# Fitting a helical minibinder to a YbjN domain

The target was a YbjN domain-containing protein from Bacteroidales. Its binding site ran across several strands and their adjoining loops, mixing hydrophobic and charged side chains.

Target sequence: MRQEEIVNEIIKKCGNAEIIPSMGWHFMYNGRNFFYITGKDDGMIRFCIPHLVKADGYDVTQLSEAINDTNRSVKFIKVVKLDCGSVSLNYDHKTSPDETAADIVSHIITALDFASAYLLNKLKRK

Starting binder, with 65 residues in three helices: SIRILLRILLEVFYSPSDDDDKYSAEEVIQYAKDFRNELKAFDPNNTDALEALDELIDYLDKKFS

Folding the sequences together gives this model.
Amino acid sequence: MRQEEIVNEIIKKCGNAEIIPSMGWHFMYNGRNFFYITGKDDGMIRFCIPHLVKADGYDVTQLSEAINDTNRSVKFIKVVKLDCGSVSLNYDHKTSPDETAADIVSHIITALDFASAYLLNKLKRK
Amino acid sequence: SIRILLRILLEVFYSPSDDDDKYSAEEVIQYAKDFRNELKAFDPNNTDALEALDELIDYLDKKFS
Repeated sequence: MRQEEIVNEIIKKCGNAEIIPSMGWHFMYNGRNFFYITGKDDGMIRFCIPHLVKADGYDVTQLSEAINDTNRSVKFIKVVKLDCGSVSLNYDHKTSPDETAADIVSHIITALDFASAYLLNKLKRK
Repeated sequence: SIRILLRILLEVFYSPSDDDDKYSAEEVIQYAKDFRNELKAFDPNNTDALEALDELIDYLDKKFS
């Protein structure tokens, strides 16, 4: 699977893509920033929401429980709180020779969008 | 170039709709360091990207030291 094919599917779904020198592409979808990180080795690719929320805007226990719940409840996605307090979401995928960009790109983006909404809903006081 | 990388990381970290967007230079530097570490964990052999991030972090450290 070629980077060009992946980018074409990003543009088809999201309407935009901008190169990140040496590492991948930045694009906007549903009001959020996404990265497509082109792995150098082993057919590994990463799609991510590099910054969803800042941890200092939430109670520490509430955020920890919401992250844990999201990681347990949503498939494929890893939610990470960075040392600086940025909360990000990652979808890592190993490409196979028999799949196409059309088979996977829309699903990956939709899954990240769903996971972000799921986490944000858990962070609301209800 | 590091200018493009910096713009993209700032755009991602500083939400355009954030009214209290007063991140310090230290916060920006720490975010760049964290992003660099995340990239290394995912793609350790991408020396070009890791070097670009190291160059950016070094530039920021010198500019705001």

All structures and binding outcomes were computed rather than measured, and may be mistaken. Each candidate was made by mutating the running best binder and was compared with it.

## The first helix and the loop after the second

The first candidate changed arginine 7 to valine, valine 12 to alanine and asparagine 45 to leucine. Arg7 had formed a salt bridge with target Glu18, Val12 had rested on target Asn33, Phe35 and Pro50, and Asn45 had hydrogen-bonded to target Asp41. Were the binder to adopt these mutations, the predicted result would be weaker binding. The replacements made little contact, so losses of both polar bonds and packing may have contributed.

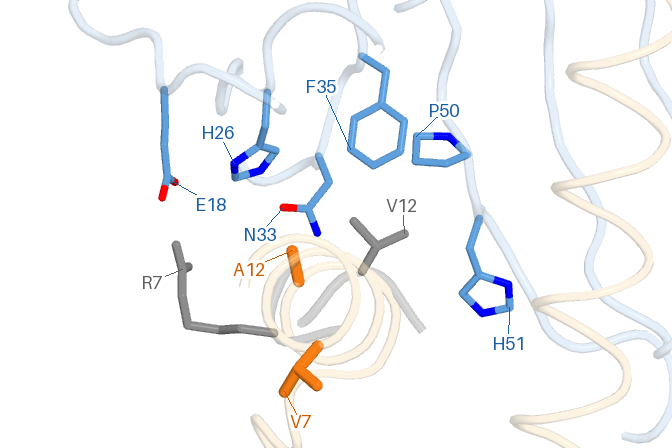
Valine 12 to alanine and arginine 7 to valine near target Glu18, Asn33 and Phe35, with old side chains gray, new ones orange and target residues blue. Dashes in these pictures mark polar contacts in a single prediction; a bond that most other predictions lack is treated as absent in the text.

Asparagine 46 to phenylalanine replaced a loop residue that had hydrogen-bonded to the backbone of target Ser22 and touched target Lys40. Predicted engagement of the target intensified, and this candidate became the running best. The ring lay against target Met23, Ile37, Thr38, Gly39 and Lys40, and binder Tyr31 gained a hydrogen bond to the backbone of target Pro50. Burial of hydrophobic surface probably outweighed the lost Ser22 bond and the contacts shed by binder Asp43 and Asn45.

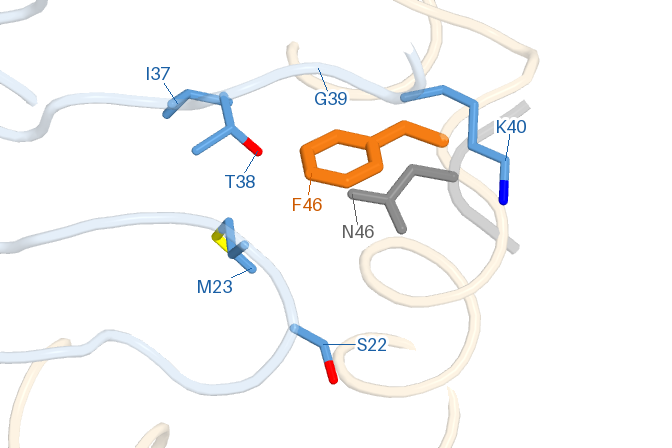
Asparagine 46 to phenylalanine beside target Ser22, Met23, Ile37 and Lys40.

## The second helix and its neighbours

Next came aspartate 34 to serine. Asp34 had lain along target Leu82, Asp83 and Cys84, hydrogen-bonding to that backbone. Computed affinity held about steady, and the mutation was not kept. Serine retained the bond to target Cys84, and relief of repulsion from Asp83 may have offset the lost contacts.

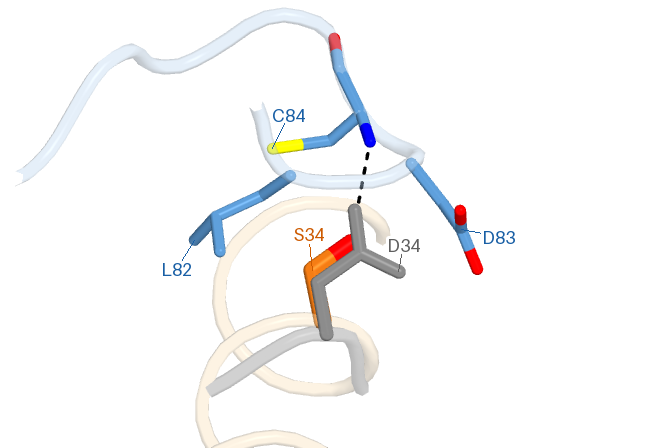
Aspartate 34 to serine beside target Leu82, Asp83 and Cys84.

Aspartate 34 to tyrosine was combined with tyrosine 23 to tryptophan and phenylalanine 42 to methionine. Tyr23 had touched target Lys54, while Phe42 had nestled among target Ile37, Met44, Ile45, Arg46 and Asp92. Together, the mutations pushed predicted binding sharply downward. No reliable complex emerged, leaving removal of the Phe42 ring a plausible but unproven cause.

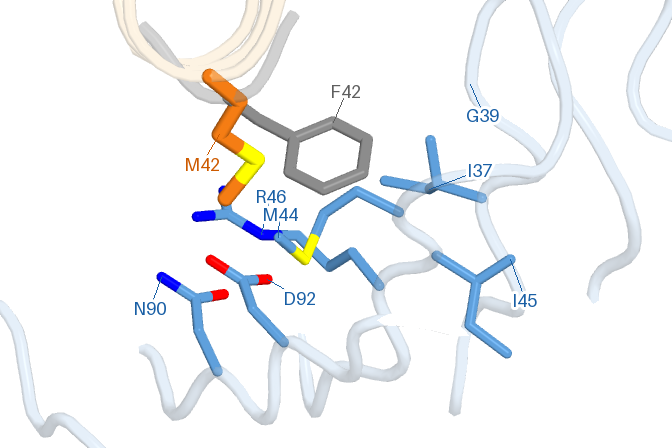
Phenylalanine 42 to methionine, overlaid on the earlier pose, near target Ile37, Met44 and Arg46.

Another candidate changed glutamate 38 to aspartate, alanine 49 to leucine and leucine 53 to lysine. Glu38 had leaned on target Leu82, and the others on target Met23. This variant was expected to bind far less strongly. Its placement was uncertain, although added bulk or charge beside the methionine could have disrupted packing.

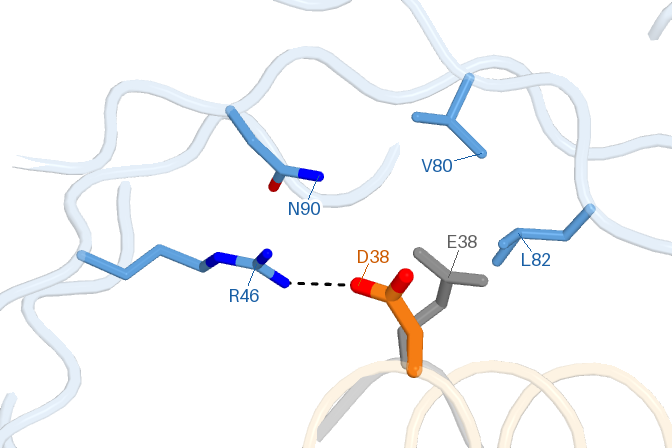
Glutamate 38 to aspartate near target Arg46, Val80 and Leu82.

Glutamate 38 to methionine then altered the contact with target Leu82 alone. Were it adopted, modelled binding would weaken. Methionine only grazed target Arg46, Leu82, Ser88 and Asn90, a largely polar patch that may suit a carboxylate better.

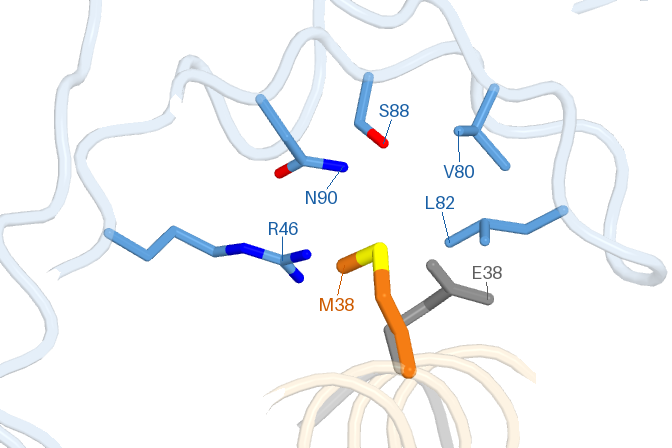
Glutamate 38 to methionine near target Arg46, Leu82, Ser88 and Asn90.

## The loops and the surface around target Ile37

Aspartate 18 to asparagine neutralized a loop residue that had brushed target His51. Predicted engagement persisted essentially unchanged, and the running best stood. Asparagine remained equally peripheral, suggesting that this charge mattered little.

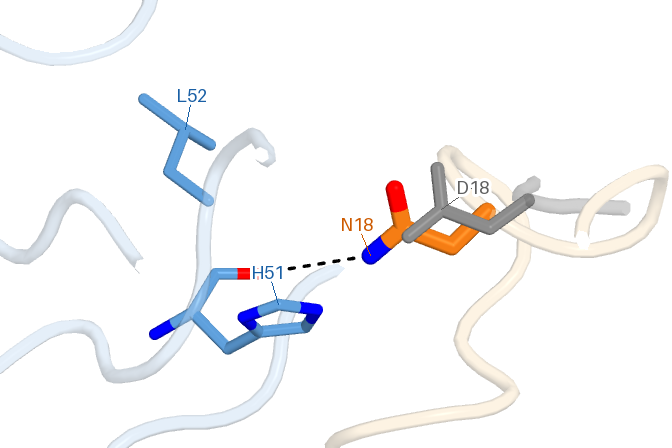
Aspartate 18 to asparagine near target His51 and Leu52.

Alanine 49 to histidine enlarged a third-helix residue seated on target Met23. Computed affinity declined steeply. Although histidine hydrogen-bonded to the target backbone at Ser22 and Thr38, binder Phe46 lost its hold on target Met23 and Ile37. The larger side chain apparently displaced packing worth more than the new bonds.

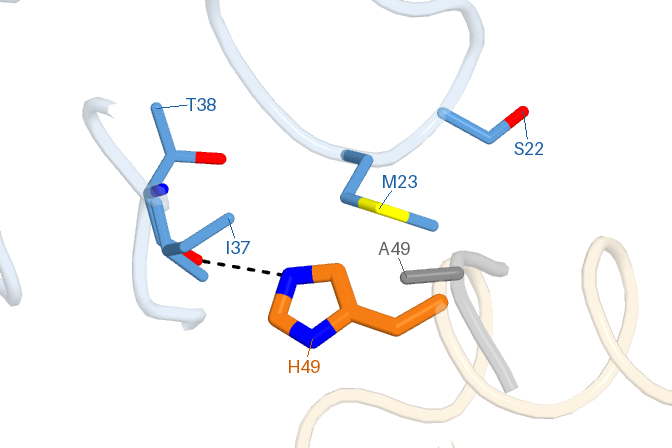
Alanine 49 to histidine among target Ser22, Met23, Ile37 and Thr38.

Alanine 49 to lysine followed, alongside aspartate 43 to valine and asparagine 45 to phenylalanine. Asp43 had hydrogen-bonded to the backbone of target Lys40, a residue Asn45 also touched. The combination drove predicted binding far downward. With no dependable pose, renewed crowding at position 49 was only a possible explanation.

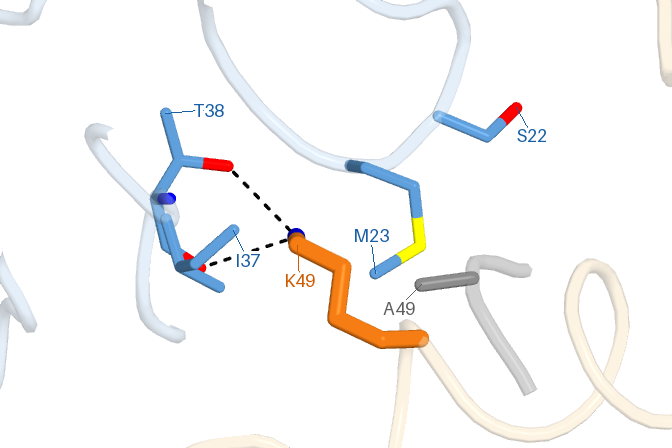
Alanine 49 to lysine near target Met23 and Ile37.

Aspartate 34 to leucine, glutamate 38 to leucine and phenylalanine 46 to leucine came together. Both acids had touched target Leu82, and the ring had covered target Met23 and Ile37. The variant was predicted to bind much less strongly. It could not be placed reliably, but leucine offers neither the hydrogen bonding of aspartate nor the broad face of phenylalanine.

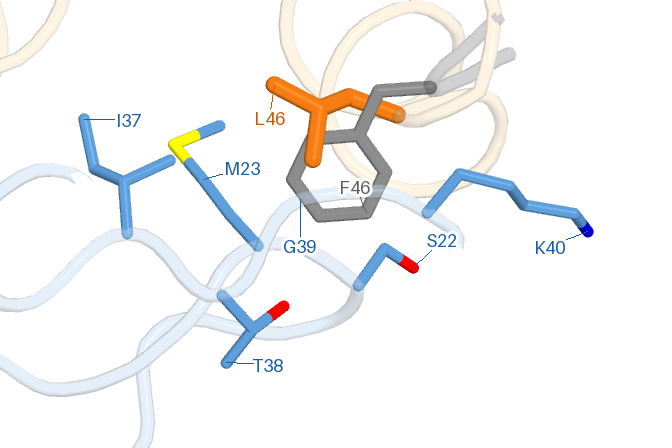
Phenylalanine 46 to leucine, overlaid on the earlier pose, near target Met23, Ile37 and Lys40.

Phenylalanine 42 to valine removed only the ring lying among target Ile37, Met44, Ile45, Arg46 and Asp92. Were the binder to take this on, a large loss of binding would be expected. No trustworthy complex was found. Valine was probably too short to fill the site, and its branched shape also suits helices poorly.

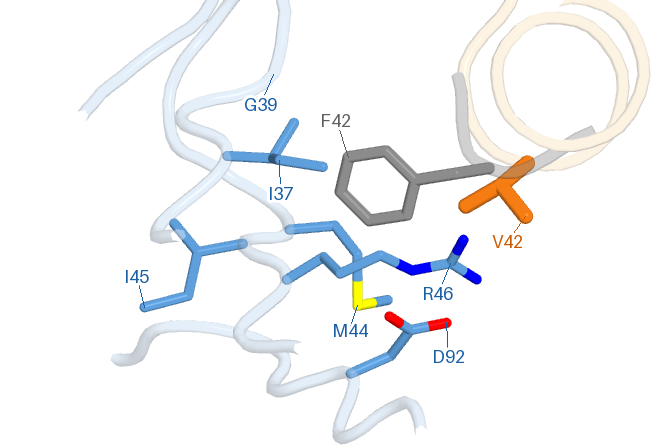
Phenylalanine 42 to valine, overlaid on the earlier pose, near target Ile37, Met44 and Ile45.

## The first helix and its surroundings

Valine 12 to asparagine was joined by glutamate 27 to tyrosine and asparagine 45 to lysine. Val12 had contacted target Asn33, Phe35 and Pro50, Glu27 had paired with target Lys54, and Asn45 had touched target Lys40. Modelled engagement waned markedly. Asn12 reached only target Asn33, Tyr27 lay against target Lys54 and Cys84, and Lys45 stayed beside target Lys40. Lost hydrophobic packing and the missing salt bridge were both plausible costs.

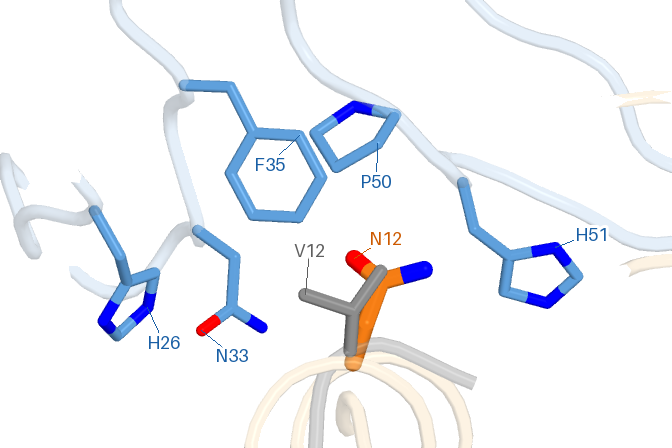
Valine 12 to asparagine near target Asn33, Phe35 and Pro50.

The next candidate changed phenylalanine 13 to leucine, aspartate 18 to asparagine and alanine 52 to leucine. Phe13 and, faintly, Asp18 had met target His51, while Ala52 had scarcely reached target Ser22. Predicted affinity improved, making this the running best. Leu13 kept its partner, Leu52 and binder Ser1 settled on target Pro21, and binder Val12 and Asp21 gained contact with target His51. Covering the nonpolar proline may have helped, though no single mutation could be credited.

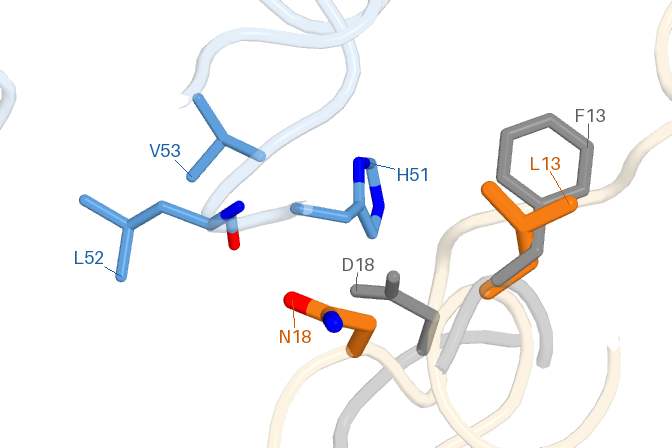
Phenylalanine 13 to leucine and aspartate 18 to asparagine near target His51, Leu52 and Val53.

Leucine 5 to serine, leucine 13 to isoleucine and glutamate 38 to methionine altered residues touching target Met23, His51 and Leu82, respectively. They pushed computed binding strongly downward. Ser5 left the methionine and hydrogen-bonded to the backbone of target Pro21, while binder Ile8 lost target Phe35. Poorer first-helix packing probably compounded the penalty seen earlier for Met38.

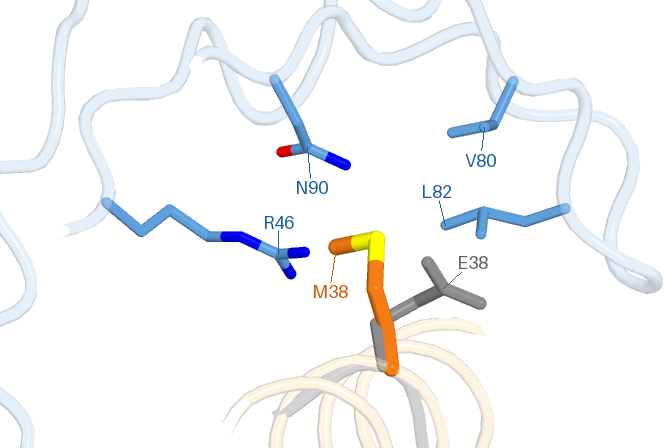
Glutamate 38 to methionine beside target Arg46, Val80 and Leu82.

Leucine 5 to tyrosine came with valine 12 to leucine and aspartate 48 to glutamine. Leu5 had touched target Met23, Val12 the patch around target Phe35, and Asp48, lightly, target Ser22. This variant was expected to bind less strongly. Tyr5 spread across target Ile20, Pro21 and Met23, and Gln48 hydrogen-bonded to target Ser22, but binder Ser1, Ile8 and Leu9 lost contacts. The extra bulk may have shifted the helix.

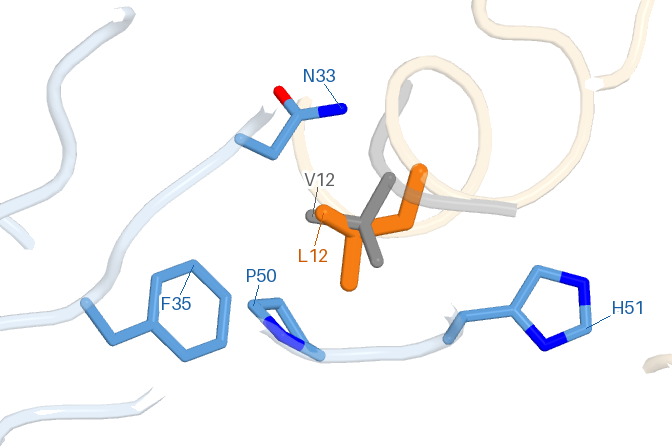
Valine 12 to leucine among target Asn33, Phe35, Pro50 and His51.

## The edges of the interface

Serine 1 to arginine, glutamine 30 to isoleucine and aspartate 34 to isoleucine followed. Ser1 had touched target Pro21, and the others target Cys84. Were these adopted, predicted binding would fall greatly. The pose was too uncertain to explain why, although an isoleucine side chain cannot reproduce the hydrogen bonds of Asp34.

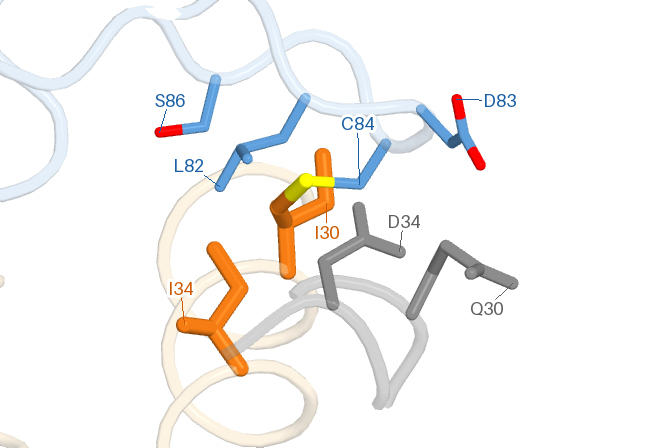
Aspartate 34 to isoleucine and glutamine 30 to isoleucine near target Leu82, Asp83 and Cys84.

Proline 16 to alanine changed a loop residue without lasting target contact. Computed engagement remained about the same, and proline stayed. Alanine merely skimmed target His51, and binder Asp21 lost its hydrogen bond to that histidine, apparently at little cost.

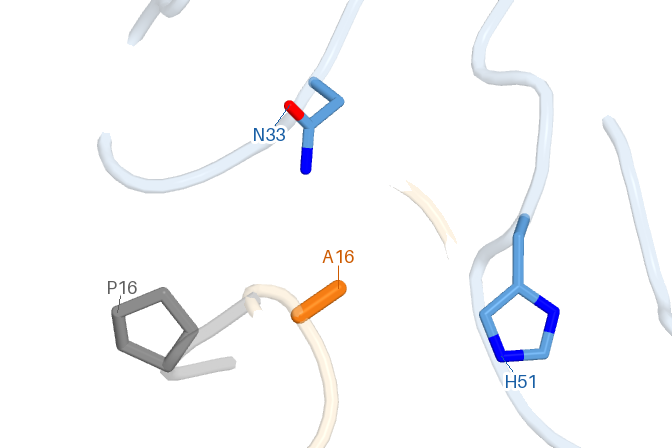
Proline 16 to alanine near target Asn33 and His51, with the old binder overlaid on the new pose.

Aspartate 21 to arginine accompanied glutamine 30 to arginine and asparagine 45 to leucine. Asp21 had contacted target His51 and Lys54, Gln30 target Cys84, and Asn45 target Lys40. Predicted affinity held roughly steady, so none was retained. Arg21 formed a salt bridge with target Asp56 but sat near the like-charged Lys54, which lost its bridge to binder Glu27. These effects may have cancelled.

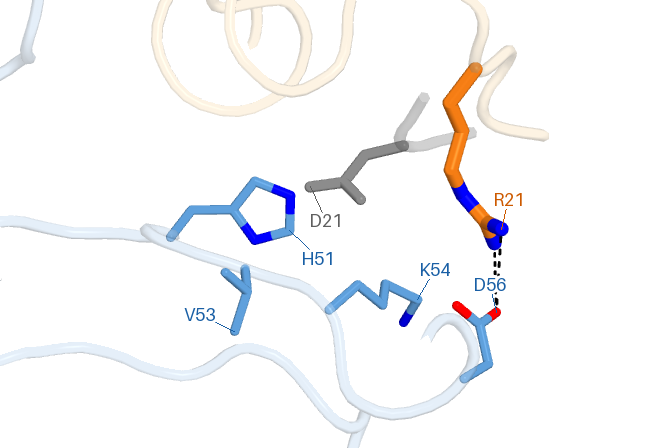
Aspartate 21 to arginine near target His51, Lys54 and Asp56.

## The whole interface

The overall best design carried phenylalanine 13 to leucine, aspartate 18 to asparagine, asparagine 46 to phenylalanine and alanine 52 to leucine. It was predicted to bind far better than the start, through a confidently modelled interface.

Final sequence: SIRILLRILLEVLYSPSNDDDKYSAEEVIQYAKDFRNELKAFDPNFTDALELLDELIDYLDKKFS

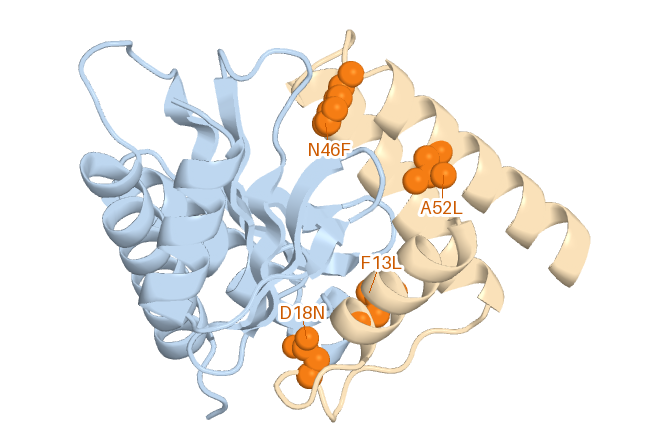
The final complex, with the target pale blue, the binder pale orange and the mutated side chains as orange spheres.

The predictions favored aromatic rings at binder positions 42 and 46, covering the surface around target Ile37, with a small alanine at 49 leaving room for Phe46. They also favored moderately sized hydrophobic residues at 5, 12, 13, 52 and 53, although that evidence came from combined mutations. Along the second helix, they preferred glutamate at 38 and a small hydrogen-bonding residue, aspartate or serine, at 34. Loop positions 16 and 18 tolerated the mutations tried. The changes to avoid, by these predictions, were shrinking the rings at 42 and 46, enlarging position 49, and trading well-fitted hydrophobic packing for extra hydrogen bonds.